The target is a bacterial protein region annotated as a DNA polymerase beta domain. The binder is a nanobody, numbered sequentially along its chain rather than by an antibody scheme.

Target sequence: MSVETRRLIAAITPILQRNRVVSAALFGSVARGEARPDSDLDLLVEFAPDVDLLDAAGLKLELEERLGRPVDLVSRRSLKPRLAPNILADCVPIL

Starting nanobody: QVQLQESGGGLVQAGGSLRLSCVASGRTLFHRLMVWFRQAPGKERKFVAAILTKSTEDAESVKGRFTISRDNAKNTVHLQMNSLKPEDTAVYYCHSKELFSREEYWGKGTQVTVSS

A model of the two together, with the target as the first chain:
Amino acid sequence: MSVETRRLIAAITPILQRNRVVSAALFGSVARGEARPDSDLDLLVEFAPDVDLLDAAGLKLELEERLGRPVDLVSRRSLKPRLAPNILADCVPIL
Amino acid sequence: QVQLQESGGGLVQAGGSLRLSCVASGRTLFHRLMVWFRQAPGKERKFVAAILTKSTEDAESVKGRFTISRDNAKNTVHLQMNSLKPEDTAVYYCHSKELFSREEYWGKGTQVTVSS
Repeated sequence: MSVETRRLIAAITPILQRNRVVSAALFGSVARGEARPDSDLDLLVEFAPDVDLLDAAGLKLELEERLGRPVDLVSRRSLKPRLAPNILADCVPIL
Repeated sequence: QVQLQESGGGLVQAGGSLRLSCVASGRTLFHRLMVWFRQAPGKERKFVAAILTKSTEDAESVKGRFTISRDNAKNTVHLQMNSLKPEDTAVYYCHSKELFSREEYWGKGTQVTVSS
């Protein structure tokens, strides 16, 4: 894992924890080590059962403000079950 | 306790513009997610746009046409609505949500009517 990726994880982990995130993983170009500095950050997350859509939107916005780059926040529940194993195999767990 | 008051609604021709305002009284809006919702007659209330501090999220149906912004000095959130369509006709509600909390507040709404 690159130094840049470790710094990214350290920056976002406190935000994820206080937003009731149960688990999280990087995926996409950042997870593959192929990202440019302006690349979107792709996160796969699992929320606590009582988190609503506005809390999820607030998390996305908080991450974007902290990082100064676009964030794609994907809930595990929004993945189709047939595709989940392939995405999980490529993910880098962070929480 | 927070009270939210919307203003700026009205009747406008299609293609026109309106600017809605939502003024909060009581606590400051700092660290609160501020949201605009709208409700057309006979429909459920739908998300329009949200802002935290600077970053925004827009519903796909309004992307590129509506802009949410905030003025923390005036404790006010705005919705600039451009290129209005008859489908944008609705009561628009300001909503304040404390992240990590069930604490939330709603305004009374302001009517926007877009004629063909």

The site centers on a helical stretch of the target from L53 to E65, which mixes exposed leucines with charged residues. Beside it lie the loop residues D50 to D52 and a patch from R18 to R20. All structures and binding outcomes here are computed, not measured. Each step makes a substitution in the parent, the best design so far, and is judged against it.

We begin with L52Q in the binder's CDR2, where the leucine rests against target L61, E62 and E65. Following this substitution, predicted binding is greatly reduced, and the parent stays. The variant has no reliable modelled pose. Glutamine is close to leucine in size, so the likely problem is a polar amide on the nonpolar surface of target L61 and the glutamate stems.

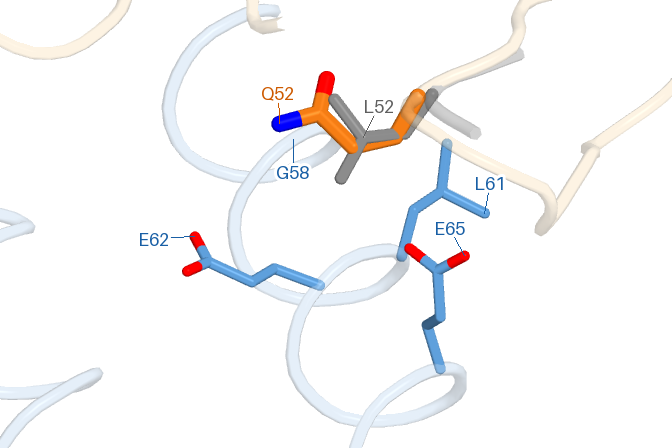
Binder L52Q near target G58, L61, E62 and E65, with the old side chain in gray, the new one in orange and target residues in blue. In every panel, a dashed line is a polar contact in that particular model; a bond that most other predictions lack is treated as absent in the text.

Next is T53K. Binder T53 hydrogen-bonds to target E65 through both its backbone and its side chain. The predicted effect is unfavorable for binding, and the threonine is kept. No dependable pose emerges. Lysine might seem a natural partner for glutamate, but its long, flexible chain probably cannot replace a short, well-placed hydroxyl.

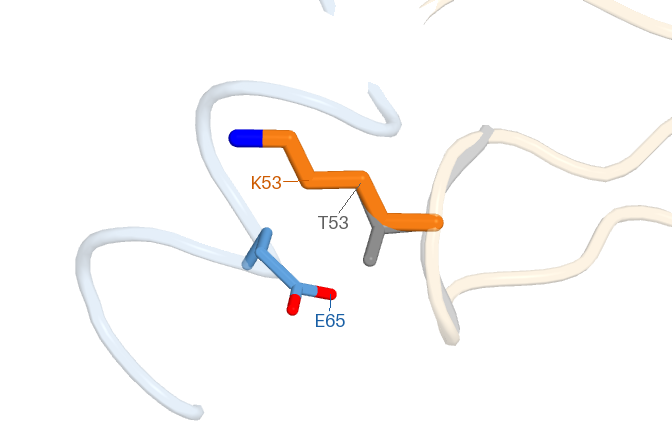
Binder T53K beside target E65.

S55D changes a CDR2 serine that lies against target L61 and E65 and makes a backbone hydrogen bond to the latter. We can expect this to make binding much weaker, so it is dropped. The complex cannot be modelled with confidence, plausibly because the new carboxylate is repelled by target E64 and E65.

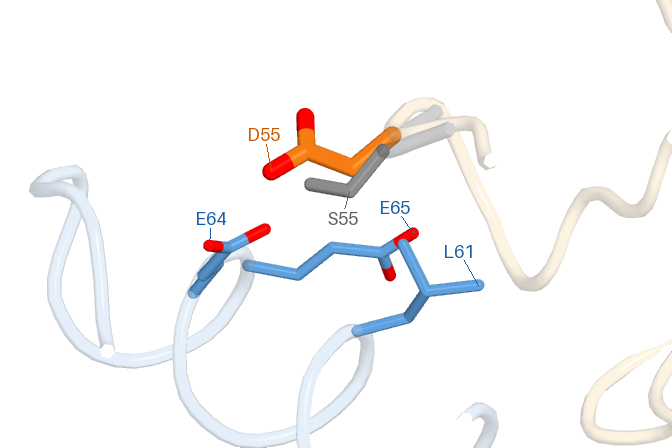
Binder S55D with target L61, E64 and E65.

V35G removes a binder side chain, assigned here to CDR1, that touches target L54. With this substitution, the complex is predicted to form less readily, and valine stays. The pose becomes uncertain. Glycine probably leaves a gap in the hydrophobic cradle that binder L33, V35 and F37 make for the target leucine.

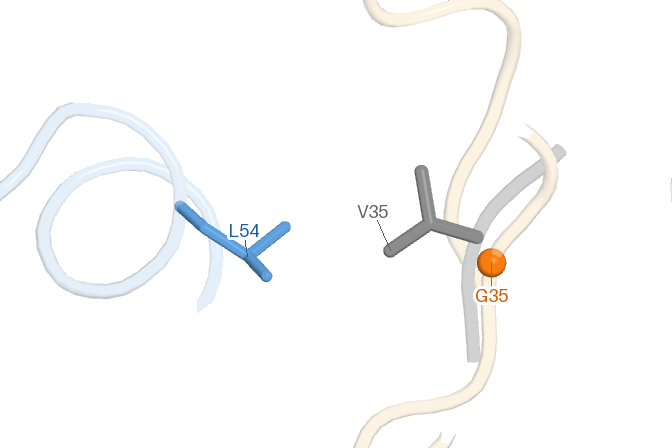
Binder V35G next to target L54.

In CDR3, F100P replaces a ring that leans on target R18 and N19. Following the change, predicted binding is reduced, and the parent is retained. There is no trustworthy pose to inspect, but proline restricts the backbone and lacks an amide hydrogen, which may distort the loop.

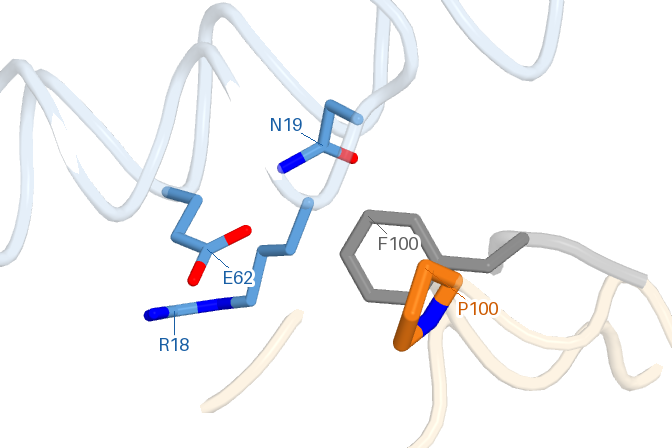
Binder F100P with target R18, N19 and E62.

T53N returns to the binder threonine that hydrogen-bonds to target E65. The computed effect is unfavorable, and the substitution is set aside. The variant finds no convincing pose. Asparagine can donate hydrogen bonds too, so this result and T53K together suggest that threonine's particular shape and reach matter.

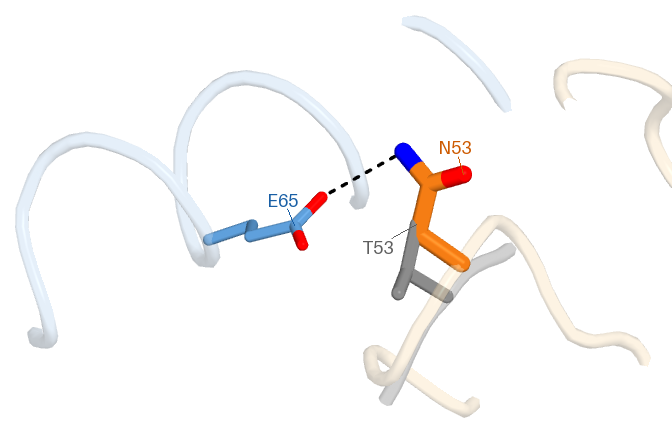
Binder T53N beside target E65.

K54R alters a CDR2 residue whose contact with the target is a backbone hydrogen bond to E65. There is reason to expect binding that is neither stronger nor weaker, so the parent stands. Arginine keeps that bond, settles against target E65 and adds a hydrogen bond to its backbone. Meanwhile, binder L33 loses touch with target G58, and binder V35 with target L54, so gains and losses may cancel.

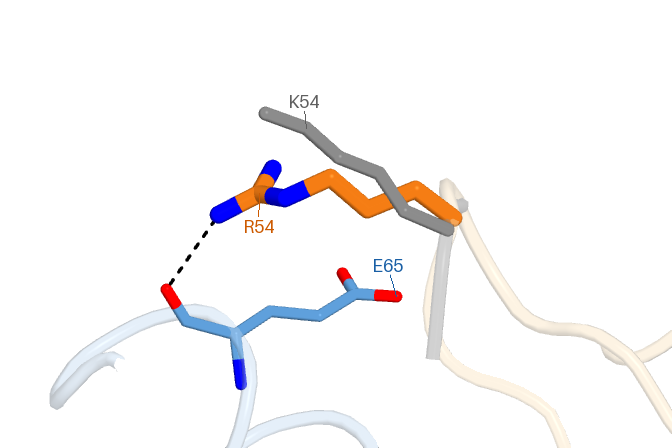
Binder K54R beside target E65.

L52G takes away the binder side chain that covers target L61, E62 and E65. The complex is then predicted to form less readily, and leucine is kept. No firm pose is found. The penalty is smaller than with glutamine, which hints that leaving this surface empty costs less than covering it with a polar group.

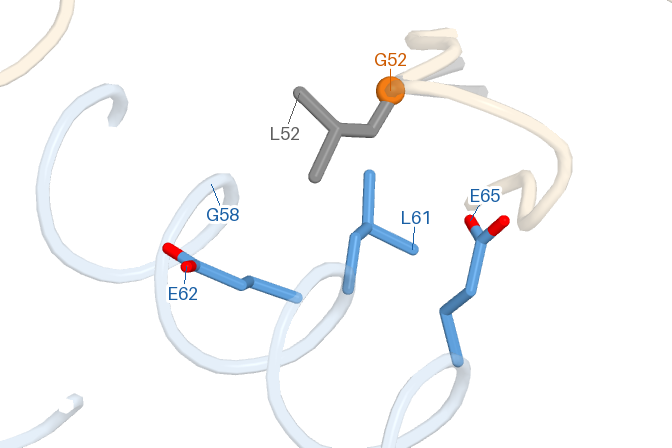
Binder L52G with target G58, L61, E62 and E65.

L52E puts an acid in place of the same leucine, against target L61, E62 and E65. Following this substitution, predicted binding falls sharply, and the parent is unchanged. The variant has no reliable pose of its own. It probably loses nonpolar contact while also bringing negative charge up to the target's glutamates.

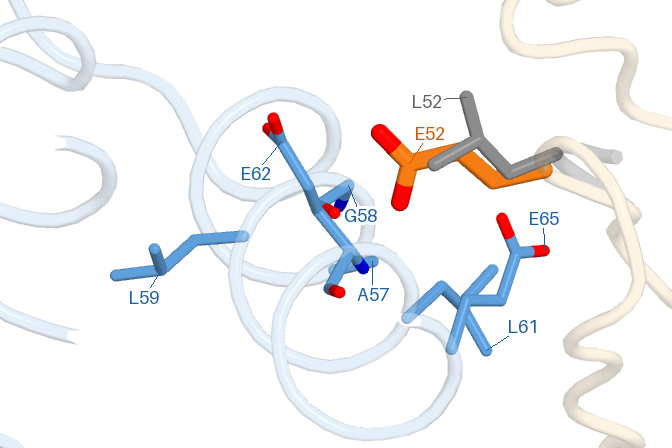
Binder L52E laid onto the earlier design's pose, with target A57, G58, L59, L61, E62 and E65.

K54S shortens the binder lysine whose backbone bonds to target E65. The predicted effect is neutral, and the substitution is not adopted. Serine makes the same backbone bond. With lysine, arginine and serine performing alike, the main chain seems to do the work here.

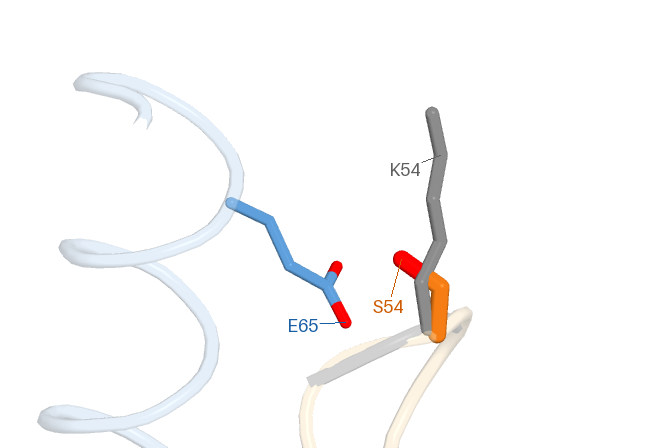
Binder K54S beside target E65.

S55E lengthens and charges the binder serine that sits against target L61 and E65. Binding is expected to be weaker, so serine stays. The pose is again uncertain. Repulsion from target E64 and E65 is a likely cause, and the longer chain may let the charge escape somewhat, which would explain a milder penalty than aspartate's.

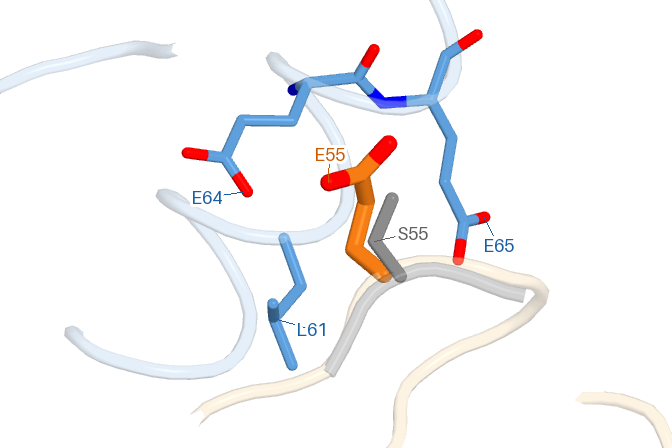
Binder S55E laid onto the earlier design's pose, with target L61, E64 and E65.

L52N swaps the binder leucine on target L61, E62 and E65 for a small amide. With this change, the complex is predicted to form far less readily, and the variant is discarded. It cannot be placed confidently on the target. Neutral amides and an acid all fare badly here, pointing to a need for nonpolar surface beyond simply avoiding negative charge.

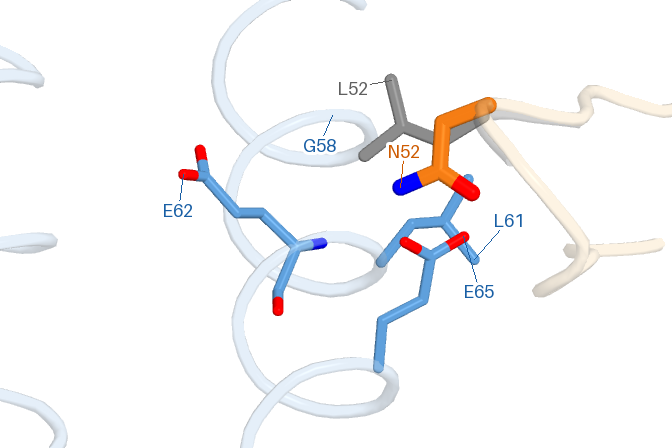
Binder L52N with target G58, L61, E62 and E65.

S55A removes the hydroxyl from the binder serine that meets target L61 and E65. Following the substitution, predicted binding is essentially unaltered, and the parent remains. Alanine preserves those contacts and the backbone bond to target E65, although binder L33 slips off target G58 and binder V35 off target L54. The hydroxyl appears dispensable so long as the residue is small and uncharged.

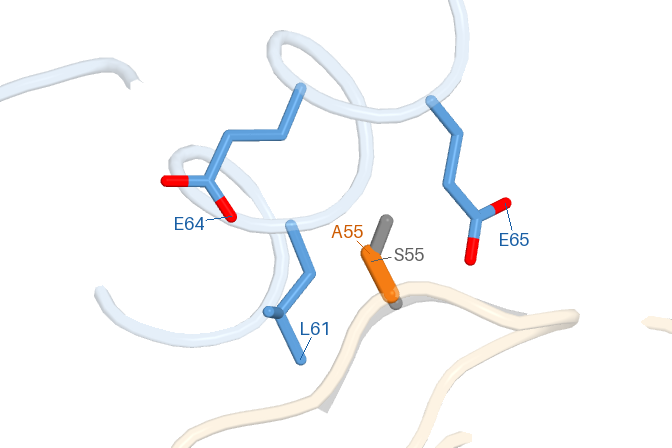
Binder S55A with target L61, E64 and E65.

K97V changes a CDR3 lysine that forms salt bridges with target D52 and D55 and lies against target L54. The predicted effect is strongly unfavorable, so lysine is kept. No credible pose results. Valine is short and uncharged, and presumably leaves the target's aspartates without their partner.

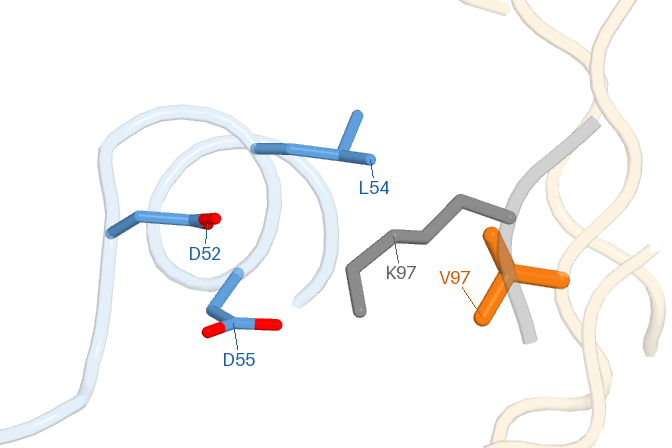
Binder K97V with target D52, L54 and D55.

F100R puts a positive charge in place of the binder ring that contacts target R18 and N19. There is reason to expect that this makes binding stronger, and the variant becomes the parent. R100 itself holds no steady contact with the target in this model. However, binder R102 gains a salt bridge to target D55, while also approaching the like charge of target R20. The contacts do not fully explain the gain, which may reflect a shift in the loop or general attraction to an acidic site.

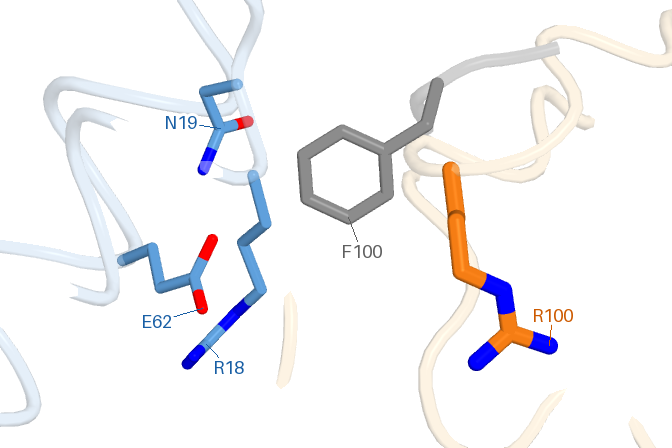
Binder F100R with target R18, N19 and E62.

On this new parent, K97R replaces the binder lysine that pairs with target D52 and D55. With this substitution, the complex is predicted to form far more readily, and the change is carried forward alongside F100R. Arginine keeps the salt bridges and also lies against target L54. Binder framework residue F47 now touches target L53, and binder R100 makes a backbone hydrogen bond to target R20, though binder R102 loses its packing against target D50. The broad guanidinium group probably spans the aspartates better than lysine's amine, seating the rest of the interface more snugly.

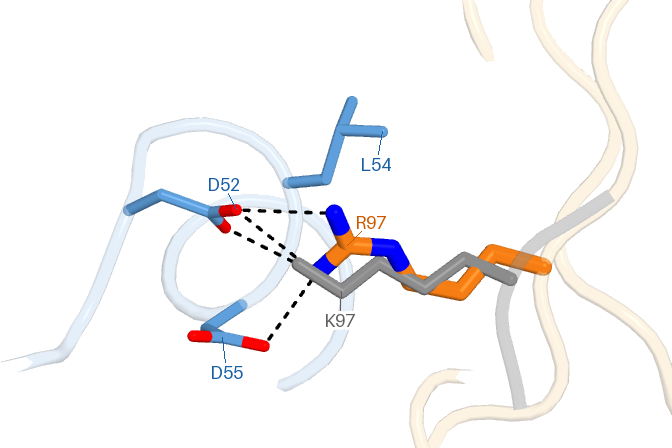
Binder K97R with target D52, L54 and D55.

V35F enlarges the binder valine that touches target L54. Following this substitution, predicted binding is greatly reduced, and the parent holds. The ring still reaches target L54, but binder L33 loses that leucine, binder F47 loses target L53, and binder E57 loses target L61. The extra bulk seems to prop the surfaces apart. Taken with V35G, this suggests a space that fits a modest side chain.

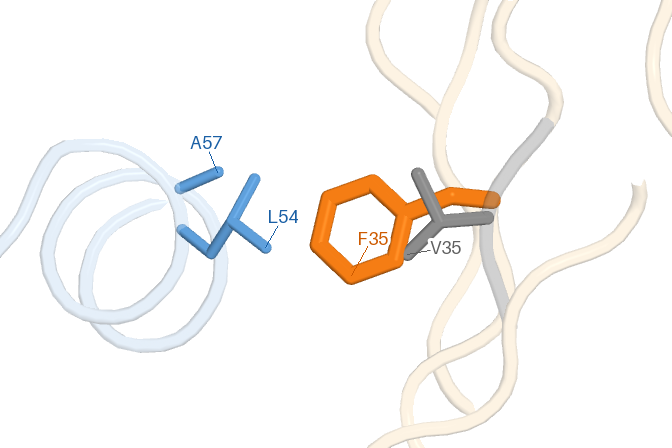
Binder V35F with target L54 and A57.

K54S is now tried on the parent carrying R97 and R100, where binder K54 still bonds to target E65 through its backbone. The predicted effect is neutral, and lysine is retained. Serine keeps that bond, while the backbone bond from binder R100 to target R20 disappears with no apparent cost. The side chain at binder position 54 again seems to matter little.

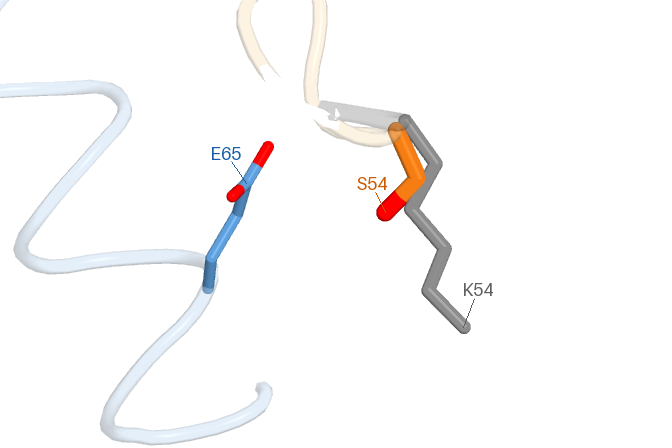
Binder K54S, made on the updated parent, beside target E65.

The best design overall carries F100R and K97R, and is predicted to bind far better than the starting nanobody, with a confidently modelled interface.

Final nanobody: QVQLQESGGGLVQAGGSLRLSCVASGRTLFHRLMVWFRQAPGKERKFVAAILTKSTEDAESVKGRFTISRDNAKNTVHLQMNSLKPEDTAVYYCHSRELRSREEYWGKGTQVTVSS

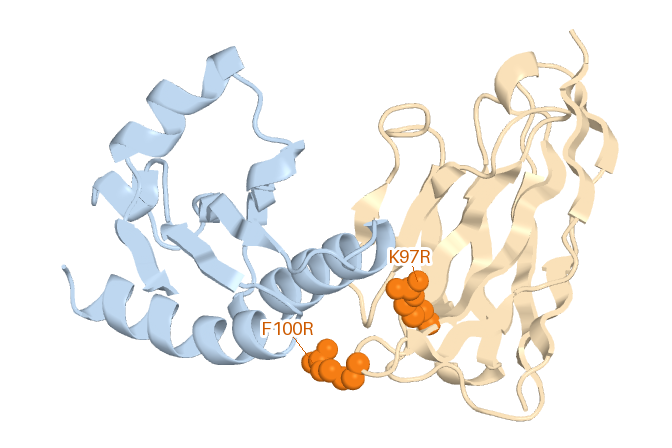
The whole final complex, with the target in pale blue, the binder in pale orange and the side chains that differ from the start as orange spheres.

For this target, the predictions favor a positively charged CDR3 facing the acidic residues. Binder position 97 does best with arginine bridging target D52 and D55, and poorly with valine. Binder R102, never varied, pairs with target D50 and D55. Arginine is also preferred at binder position 100, where the final model shows a salt bridge to target E62 and contacts with target R18 and R20, despite their like charge. Proline is disfavored there.

The predictions also favor closely fitted nonpolar side chains over the target's leucines. Binder L33, V35 and F37 surround target L54, and binder F47 meets target L53. Position 35 suits valine, with glycine apparently too small and phenylalanine too large. Binder position 52 should remain leucine against target L61, avoiding polar residues, acids and glycine.

Around target E65, the models favor preserving the CDR2 backbone hydrogen bonds, with threonine at binder position 53 and a small, uncharged serine or alanine at 55. Binder position 54 accepts lysine, arginine or serine. Binder E57 has a partner in target K60, but acids at binder positions 52 and 55, close to the target's glutamates, are best avoided.